Mutations in an antibody Fv designed against a TipAS domain

The target is the TipAS antibiotic-recognition domain-containing protein from Paenibacillaceae.

Target sequence: MREQNEHLKQAYDFDLLESVQIDSEAMNEMASQAAVFMSEMGRALKAGVKHTDEHVFDAIRSHLAFLNQQGHSLSAADFALQTRFFLEDDFHLRMLEGQQTGLAYYLAAAADAYASS

Starting heavy (HC) and light (LC) variable domains, each numbered sequentially: VH: EVQLVESGGGLMRPGGSLKLSCAASGFTYKRDIESWVRQTPEKRLEWVAYIDPPLGMIYYADTEKGRFTISRDNAKNTLYLQLSSLKIEDTAMYYCVRLNFPPRLKFYWGQGTSVTVSS VL: DIKMTQSPSSMYASLGERVTFTCKASQDIDGSVSWFQQRPGKSPKTLIYRASNLEDGVPSRFSGSGSGQDYSLTISSLEYEDMGVYFCLQLYTELLTFGGGTKLELK

Backbone model:
Amino acid sequence: MREQNEHLKQAYDFDLLESVQIDSEAMNEMASQAAVFMSEMGRALKAGVKHTDEHVFDAIRSHLAFLNQQGHSLSAADFALQTRFFLEDDFHLRMLEGQQTGLAYYLAAAADAYASS
Amino acid sequence: EVQLVESGGGLMRPGGSLKLSCAASGFTYKRDIESWVRQTPEKRLEWVAYIDPPLGMIYYADTEKGRFTISRDNAKNTLYLQLSSLKIEDTAMYYCVRLNFPPRLKFYWGQGTSVTVSS
Amino acid sequence: DIKMTQSPSSMYASLGERVTFTCKASQDIDGSVSWFQQRPGKSPKTLIYRASNLEDGVPSRFSGSGSGQDYSLTISSLEYEDMGVYFCLQLYTELLTFGGGTKLELK
């Protein structure tokens, strides 16, 4: 377990903040998937990919499918609502904007568009 | 009504290990920030570790230096803290703290579980 | 890390007195501060969030203020049940940090 954790920590250093650690099977999978998803959204934004692009929707679909497999029962509408709350919650807004300028707004727009499709 | 119940504390010698548990019930939003906060005998509060599922982030206090591991069992809605290589200064009351949102971060504290490390 | 400095570490006050706790951040935290009360033998509970907003169920004698690096918690008229330790917490960065606390005792 800890040997695998150290390996995952090194493998994710270039995609994740230094403070992120992935340690248990269930938590490692969930945290790793969420971090990969947010990195994908940040890269898409940075590359100028439209928030309605099929690749963006595919990433959202995969993210929600993974969360539902883990028992979270998060609908597209629930996810859109969550991303809107990030715009209102100073803590999460600050964290997302620090990861990539405009990320919180891009994510909310993409989630809304996805829920409407 | 919401509830957080910690367990797993005890008396340990330096170098030992413990696994703390926090069972949560009554929360309707399942992607809250979930954390461990400890209070030393001098009554100082220190954030030990937390999970932020929406952001996919896990944070540890620098003072832990990789000795503690936070984890979660989604099916049991239970948060864990694995304490390893325990030191006397890890003696504290360990609280499970949940930052519930939306629409704002609202703090819910458990009653705490006591960890004593002495030689 | 952002350091939160609370002073004084302890104080004595009489019933009915106005009491003010202070908390200073090592940098501007844009009001990202919460205040907690811990009564003897109890878990902490939130009094104030985002510098000045009163948490649900907290008596109106409590209020918060401040900006930038300097924040205050005030009890307008001290009551017997207000004894305990008061903490501030910054939520400006991902490395959340508490102040050292101020213990309040009756004269």

All structures and binding effects described here are computational predictions, not experimental measurements.

The first candidate combines LC Y92->R and LC T93->N in CDR-L3. Y92 lies against target R94 and forms a backbone hydrogen bond with it, while T93 only grazes target F91 and M95. The model says the pair weakens the interface, so the starting design remains the current lead. In a shifted pose, LC R92 sits close to target R94, and LC N93 just reaches M95. Replacing aromatic packing with two neighbouring positive charges probably costs more than a new salt bridge from LC D30 to R94 returns.

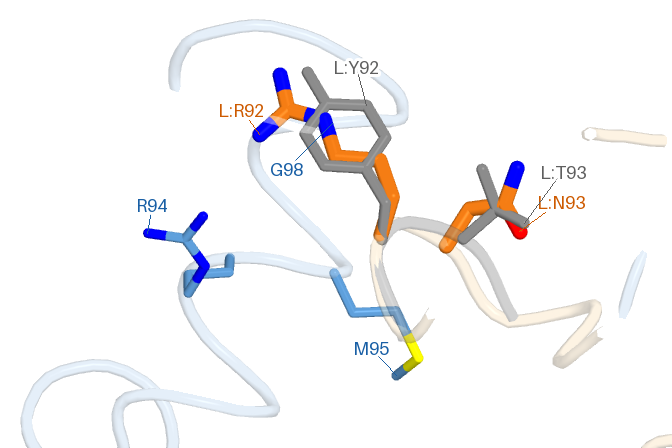
LC Y92->R and T93->N near target R94, M95 and G98, with old side chains in gray, new ones in orange and target residues in blue. The close-ups each come from a single predicted structure, whose polar contacts are dashed; the description keeps to bonds found in a majority of the models.

The next candidate carries HC P53->L and HC G56->L in CDR-H2. P53 has no stable target contact, and G56 merely brushes target A31, A34 and A35. For this variant, predicted affinity rises, and it becomes the current lead. L53 also stays clear of the target, but L56 rests on target A34 and L67. As the pose adjusts, HC P54 gains target F85 and LC R50 forms a salt bridge with target D89. Covering a hydrophobic patch that glycine leaves bare is a plausible explanation, although this pair cannot separate the two mutations.

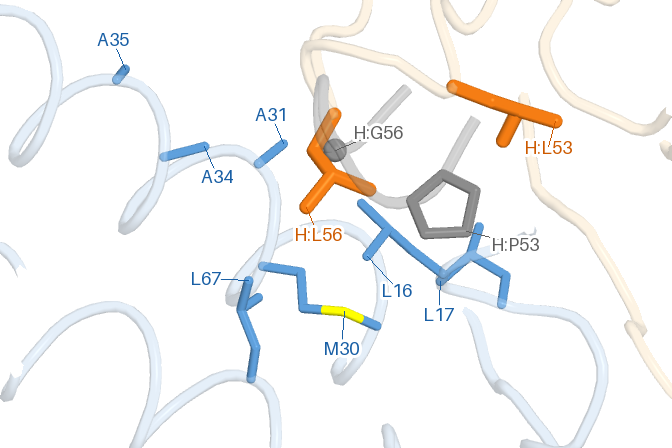
HC G56->L and P53->L with target residues including M30, A31, A34, A35 and L67.

HC L55->Q and HC F101->N are then tested together. L55, in CDR-H2, nestles among target F86, H92, M95 and L96, and F101, in CDR-H3, contacts target F85, D89, F91 and H92. Given these mutations, predicted binding drops sharply, and neither is kept. Q55 retains only F86 and H92, N101 retains only F85, and the salt bridge from LC R50 to target D89 disappears. Polar amides seem to be poor substitutes on this largely aromatic and aliphatic surface, though the share of each in the loss is unknown.

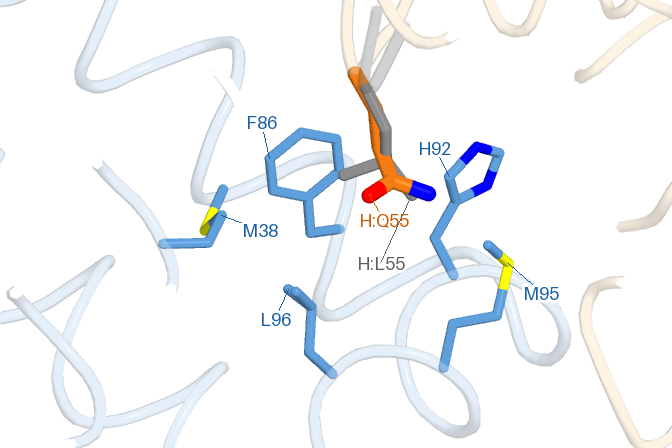
HC L55->Q beside target M38, F86, H92, M95 and L96.

HC R31->Y alters a CDR-H1 residue that makes only glancing contact with target Q82. Carrying it, the binder is predicted to interact more strongly than the current lead, which it replaces. Y31 lies against target Q82 and F85, and in the adjusted pose HC K30 forms a salt bridge with target D78. The gain belongs to this one mutation, and probably reflects both the ring's broad contact with the target helix and the neighbouring charge pair.

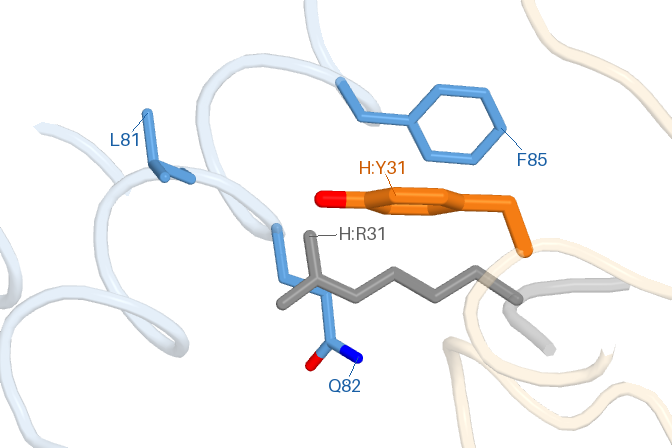
HC R31->Y beside target L81, Q82 and F85.

Another candidate pairs HC F101->N with LC S32->D. F101 still contacts target F85, D89, F91 and H92, while S32, in CDR-L1, hydrogen-bonds to target R94. The modelled affinity comes out far behind that of the current lead, and the pair is discarded. LC D32 forms a salt bridge with R94, but HC N101 has no lasting target contact. The binder moves, breaking its salt bridges to target D78 and D89 and bringing LC R50 near the like-charged R94. Both candidates containing N101 fare badly, which suggests that the phenyl ring is an anchor, although it is never replaced alone.

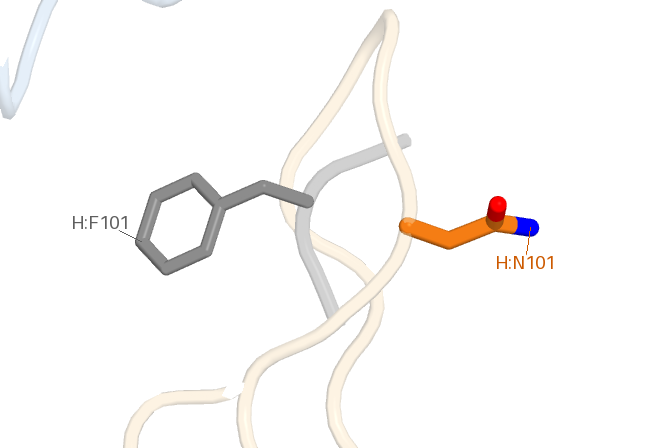
HC F101->N, with no target residue near enough to be drawn.

HC M57->S and HC P102->A follow. M57, in CDR-H2, has no consistent target contact, and P102, in CDR-H3, rests on target F85. The model says these mutations strengthen the interface, and both enter the current lead. The pose changes, yet S57 remains out of contact and A102 still meets F85. The contacts do not explain the gain, and neither mutation can be credited individually.

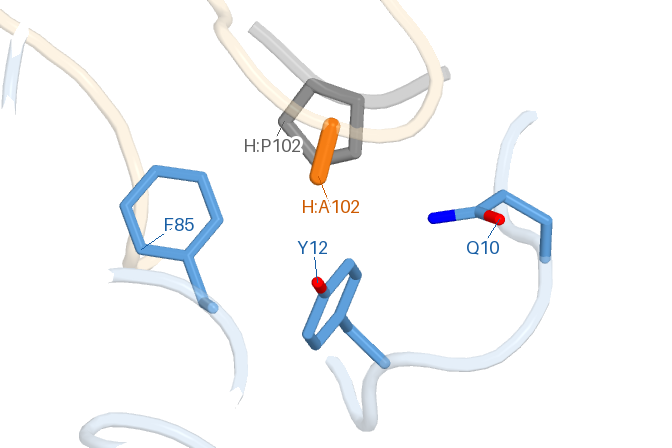
HC P102->A with target Q10, Y12 and F85.

The next candidate combines HC I33->M and HC P54->A. I33, in CDR-H1, contacts target F91, and P54 lies on target F85 and F86. For this variant, predicted affinity stays about level, so the current lead is retained. M33 keeps F91 in a shifted pose. A54 keeps F85, exchanges F86 for H92 and forms a backbone hydrogen bond with target Q82. The contacts gained may roughly offset what is lost.

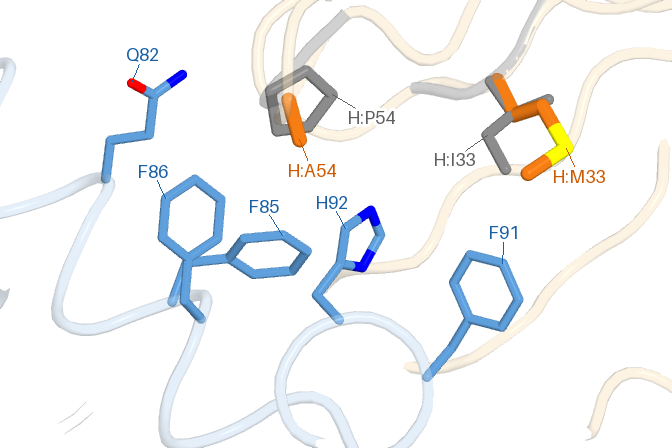
HC P54->A and I33->M among target Q82, F85, F86, F91 and H92.

HC I33->M is also tested alone, again replacing the isoleucine that touches target F91. Given this mutation, computed binding is essentially unchanged, and it is not adopted. M33 reaches the same ring, although the binder moves and HC Y31 loses target Q82. Either hydrophobic side chain appears adequate here, which also implies that P54->A has little net effect in the preceding candidate.

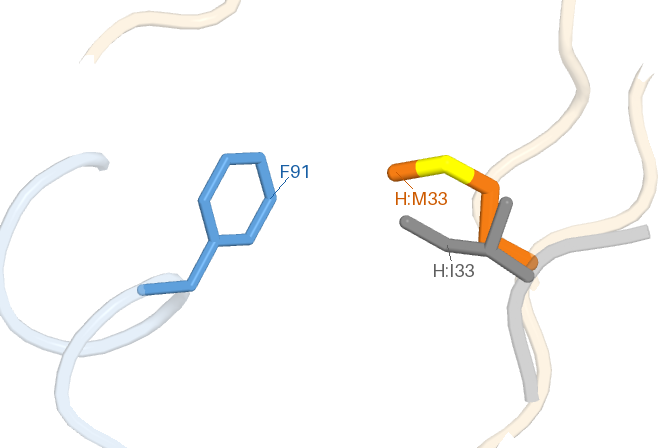
HC I33->M next to target F91.

HC L56->A shortens a side chain that now contacts target A34, L67 and H72. Carrying it, the binder forms a weaker predicted interaction than the current lead, so leucine stays. In the altered pose, A56 touches target M30 instead, HC Y31 loses target Q82, and HC K19 picks up target V20. A methyl group is probably too small to span the patch that leucine covers. This single mutation supports the view that L56 contributes to the earlier gain over glycine.

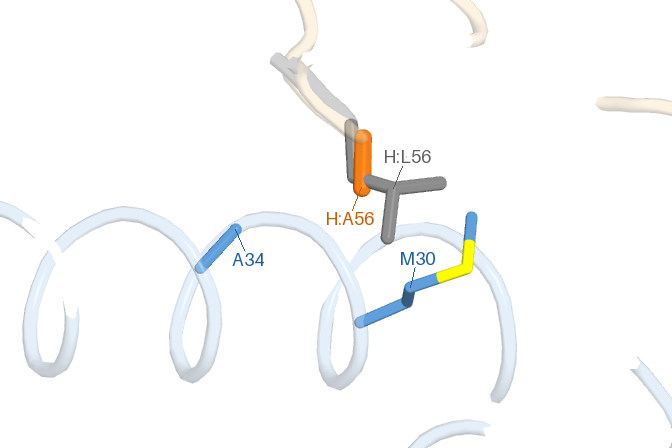
HC L56->A near target M30 and A34.

HC F27->D is next combined with LC L91->R. F27, in CDR-H1, has no regular target contact, while L91, in CDR-L3, forms a backbone hydrogen bond with target R94. The predicted affinity falls far short of the current lead's, and both are dropped. HC D27 remains out of contact. LC R91 keeps the hydrogen bond, pairs with target D89 and lies against target F91, but the binder shifts, so that HC I33 and F101 lose F91 and HC P54 loses target F85. The arginine may displace useful hydrophobic packing, or the aspartate may disturb CDR-H1, whose shape often depends on an aromatic residue at this position.

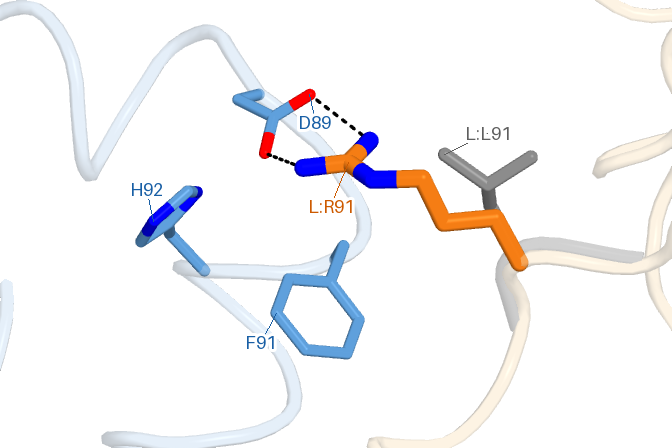
LC L91->R beside target D89, F91 and H92.

LC L96->P changes a CDR-L3 residue that, in the current lead, only skims target F91. The model says the interface keeps about the same strength, and the mutation is not carried forward. The pose moves and P96 makes no persistent target contact, suggesting that the leucine's marginal contact contributes little.

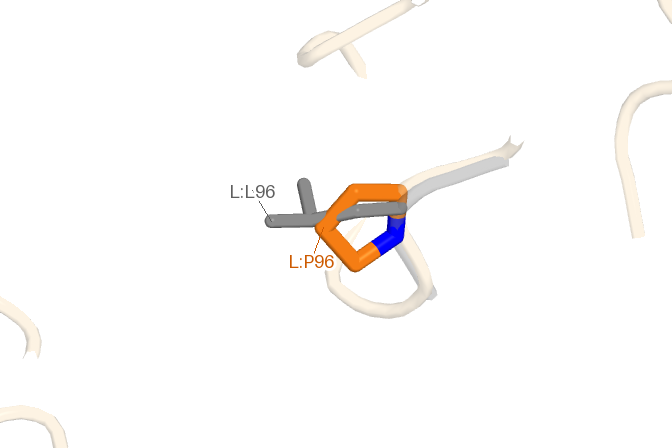
LC L96->P, with no target residue within drawing range.

A further candidate carries HC I58->L and LC L96->V. I58, in CDR-H2, lies on target M27 and A31, and LC L96 has its light contact with target F91. For this variant, expected affinity remains roughly level, leaving the current lead in place. HC L58 keeps both partners and adds target N28, while LC V96 is out of contact and HC Y31 loses target Q82. Both exchanges preserve aliphatic character, which probably explains why they are tolerated.

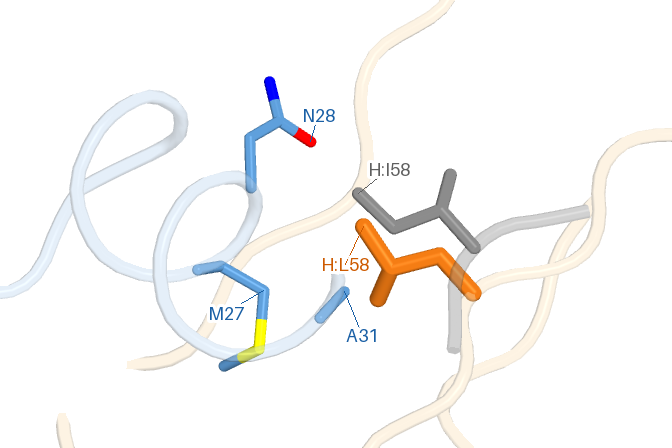
HC I58->L against target M27, N28 and A31.

HC F27->Y and LC L96->D replace, respectively, a residue with no stable target contact and one at the fringe of target F91. Given this pair, predicted binding drops, and the current lead stands. HC Y27 makes no steady contact either, LC D96 stays marginally in touch with F91, and in the shifted pose HC L56 loses target A34. Since proline and valine are tolerated at LC 96, a charge beside the aromatic ring may be the difficulty, but an effect of Y27 cannot be excluded.

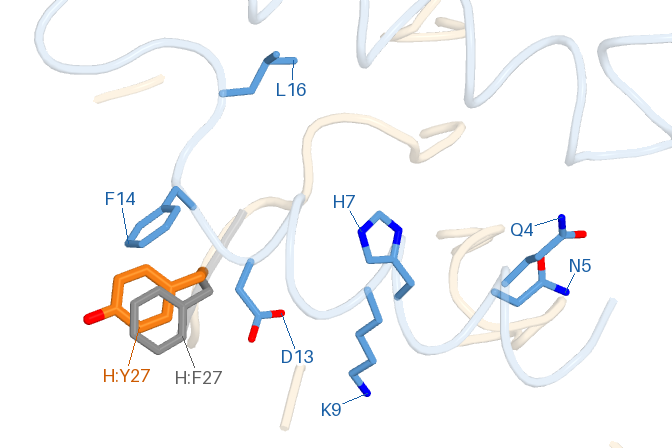
HC F27->Y with target residues including Q4, N5, H7, F14 and L16.

HC D52->G and HC L56->D both alter CDR-H2. D52 hydrogen-bonds to target H92 and sits against it, while L56 covers target A34, L67 and H72. Carrying both, the binder is predicted to interact much more weakly than the current lead, and neither is kept. G52 has no stable contact, and D56 offers only a hydrogen bond to H72. The loop is repositioned, with HC P54 moving onto target M95 and L96 and HC L55 leaving H92 and L96 for F37. Losing both a polar anchor and hydrophobic cover probably accounts for the decline, in unknown proportions.

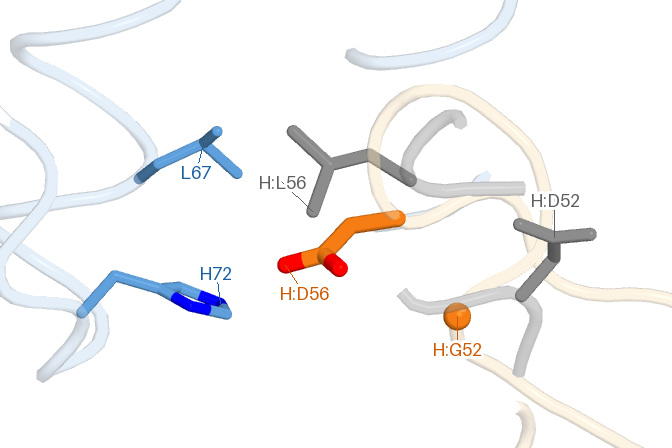
HC L56->D and D52->G with target L67 and H72.

The best design overall carries HC R31->Y, P53->L, G56->L, M57->S and P102->A, with the LC unchanged. Its interface is modelled with confidence, and its predicted binding is far better than that of the starting design.

Final sequence: VH: EVQLVESGGGLMRPGGSLKLSCAASGFTYKYDIESWVRQTPEKRLEWVAYIDLPLLSIYYADTEKGRFTISRDNAKNTLYLQLSSLKIEDTAMYYCVRLNFAPRLKFYWGQGTSVTVSS VL: DIKMTQSPSSMYASLGERVTFTCKASQDIDGSVSWFQQRPGKSPKTLIYRASNLEDGVPSRFSGSGSGQDYSLTISSLEYEDMGVYFCLQLYTELLTFGGGTKLELK

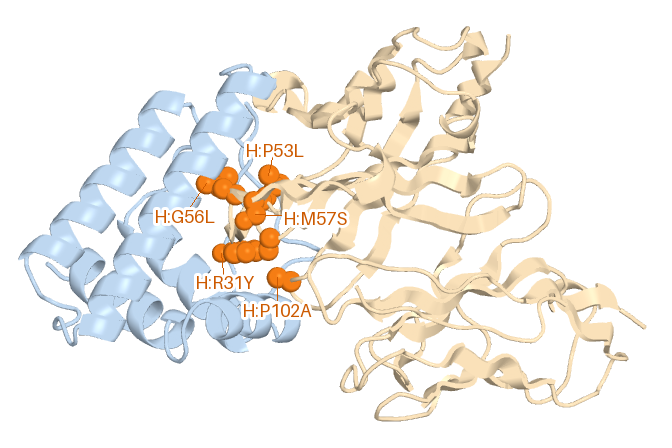
The whole final complex, with the target in pale blue, the binder in pale orange and side chains that differ from the start as orange spheres.

Against this target, the predictions favor hydrophobic coverage supplied mainly by the HC. They support an aromatic ring at HC 101 against target F85, F91 and H92, and tyrosine at HC 31 against Q82 and F85. They also support leucine at HC 55, against target F86, M95 and L96, and at HC 56, against A34 and L67. There appears to be latitude among the nonpolar residues tried at HC 33, 54 and 58 and LC 96.

The favored design supplements this packing with polar contacts. HC D52 hydrogen-bonds to target H92, HC K30 pairs with target D78, and LC R50 pairs with target D89 and D90. LC L91 and Y92 hold target R94 through backbone hydrogen bonds, with the tyrosine also lying against it.

The predictions argue against shrinking HC 56 and, less certainly because the mutations come in pairs, against polar residues at HC 55, 56 or 101, loss of HC D52, aspartate at HC 27 or LC 96, and arginine at LC 91 or 92. In these models, a new salt bridge does not rescue a candidate that gives up established hydrophobic packing.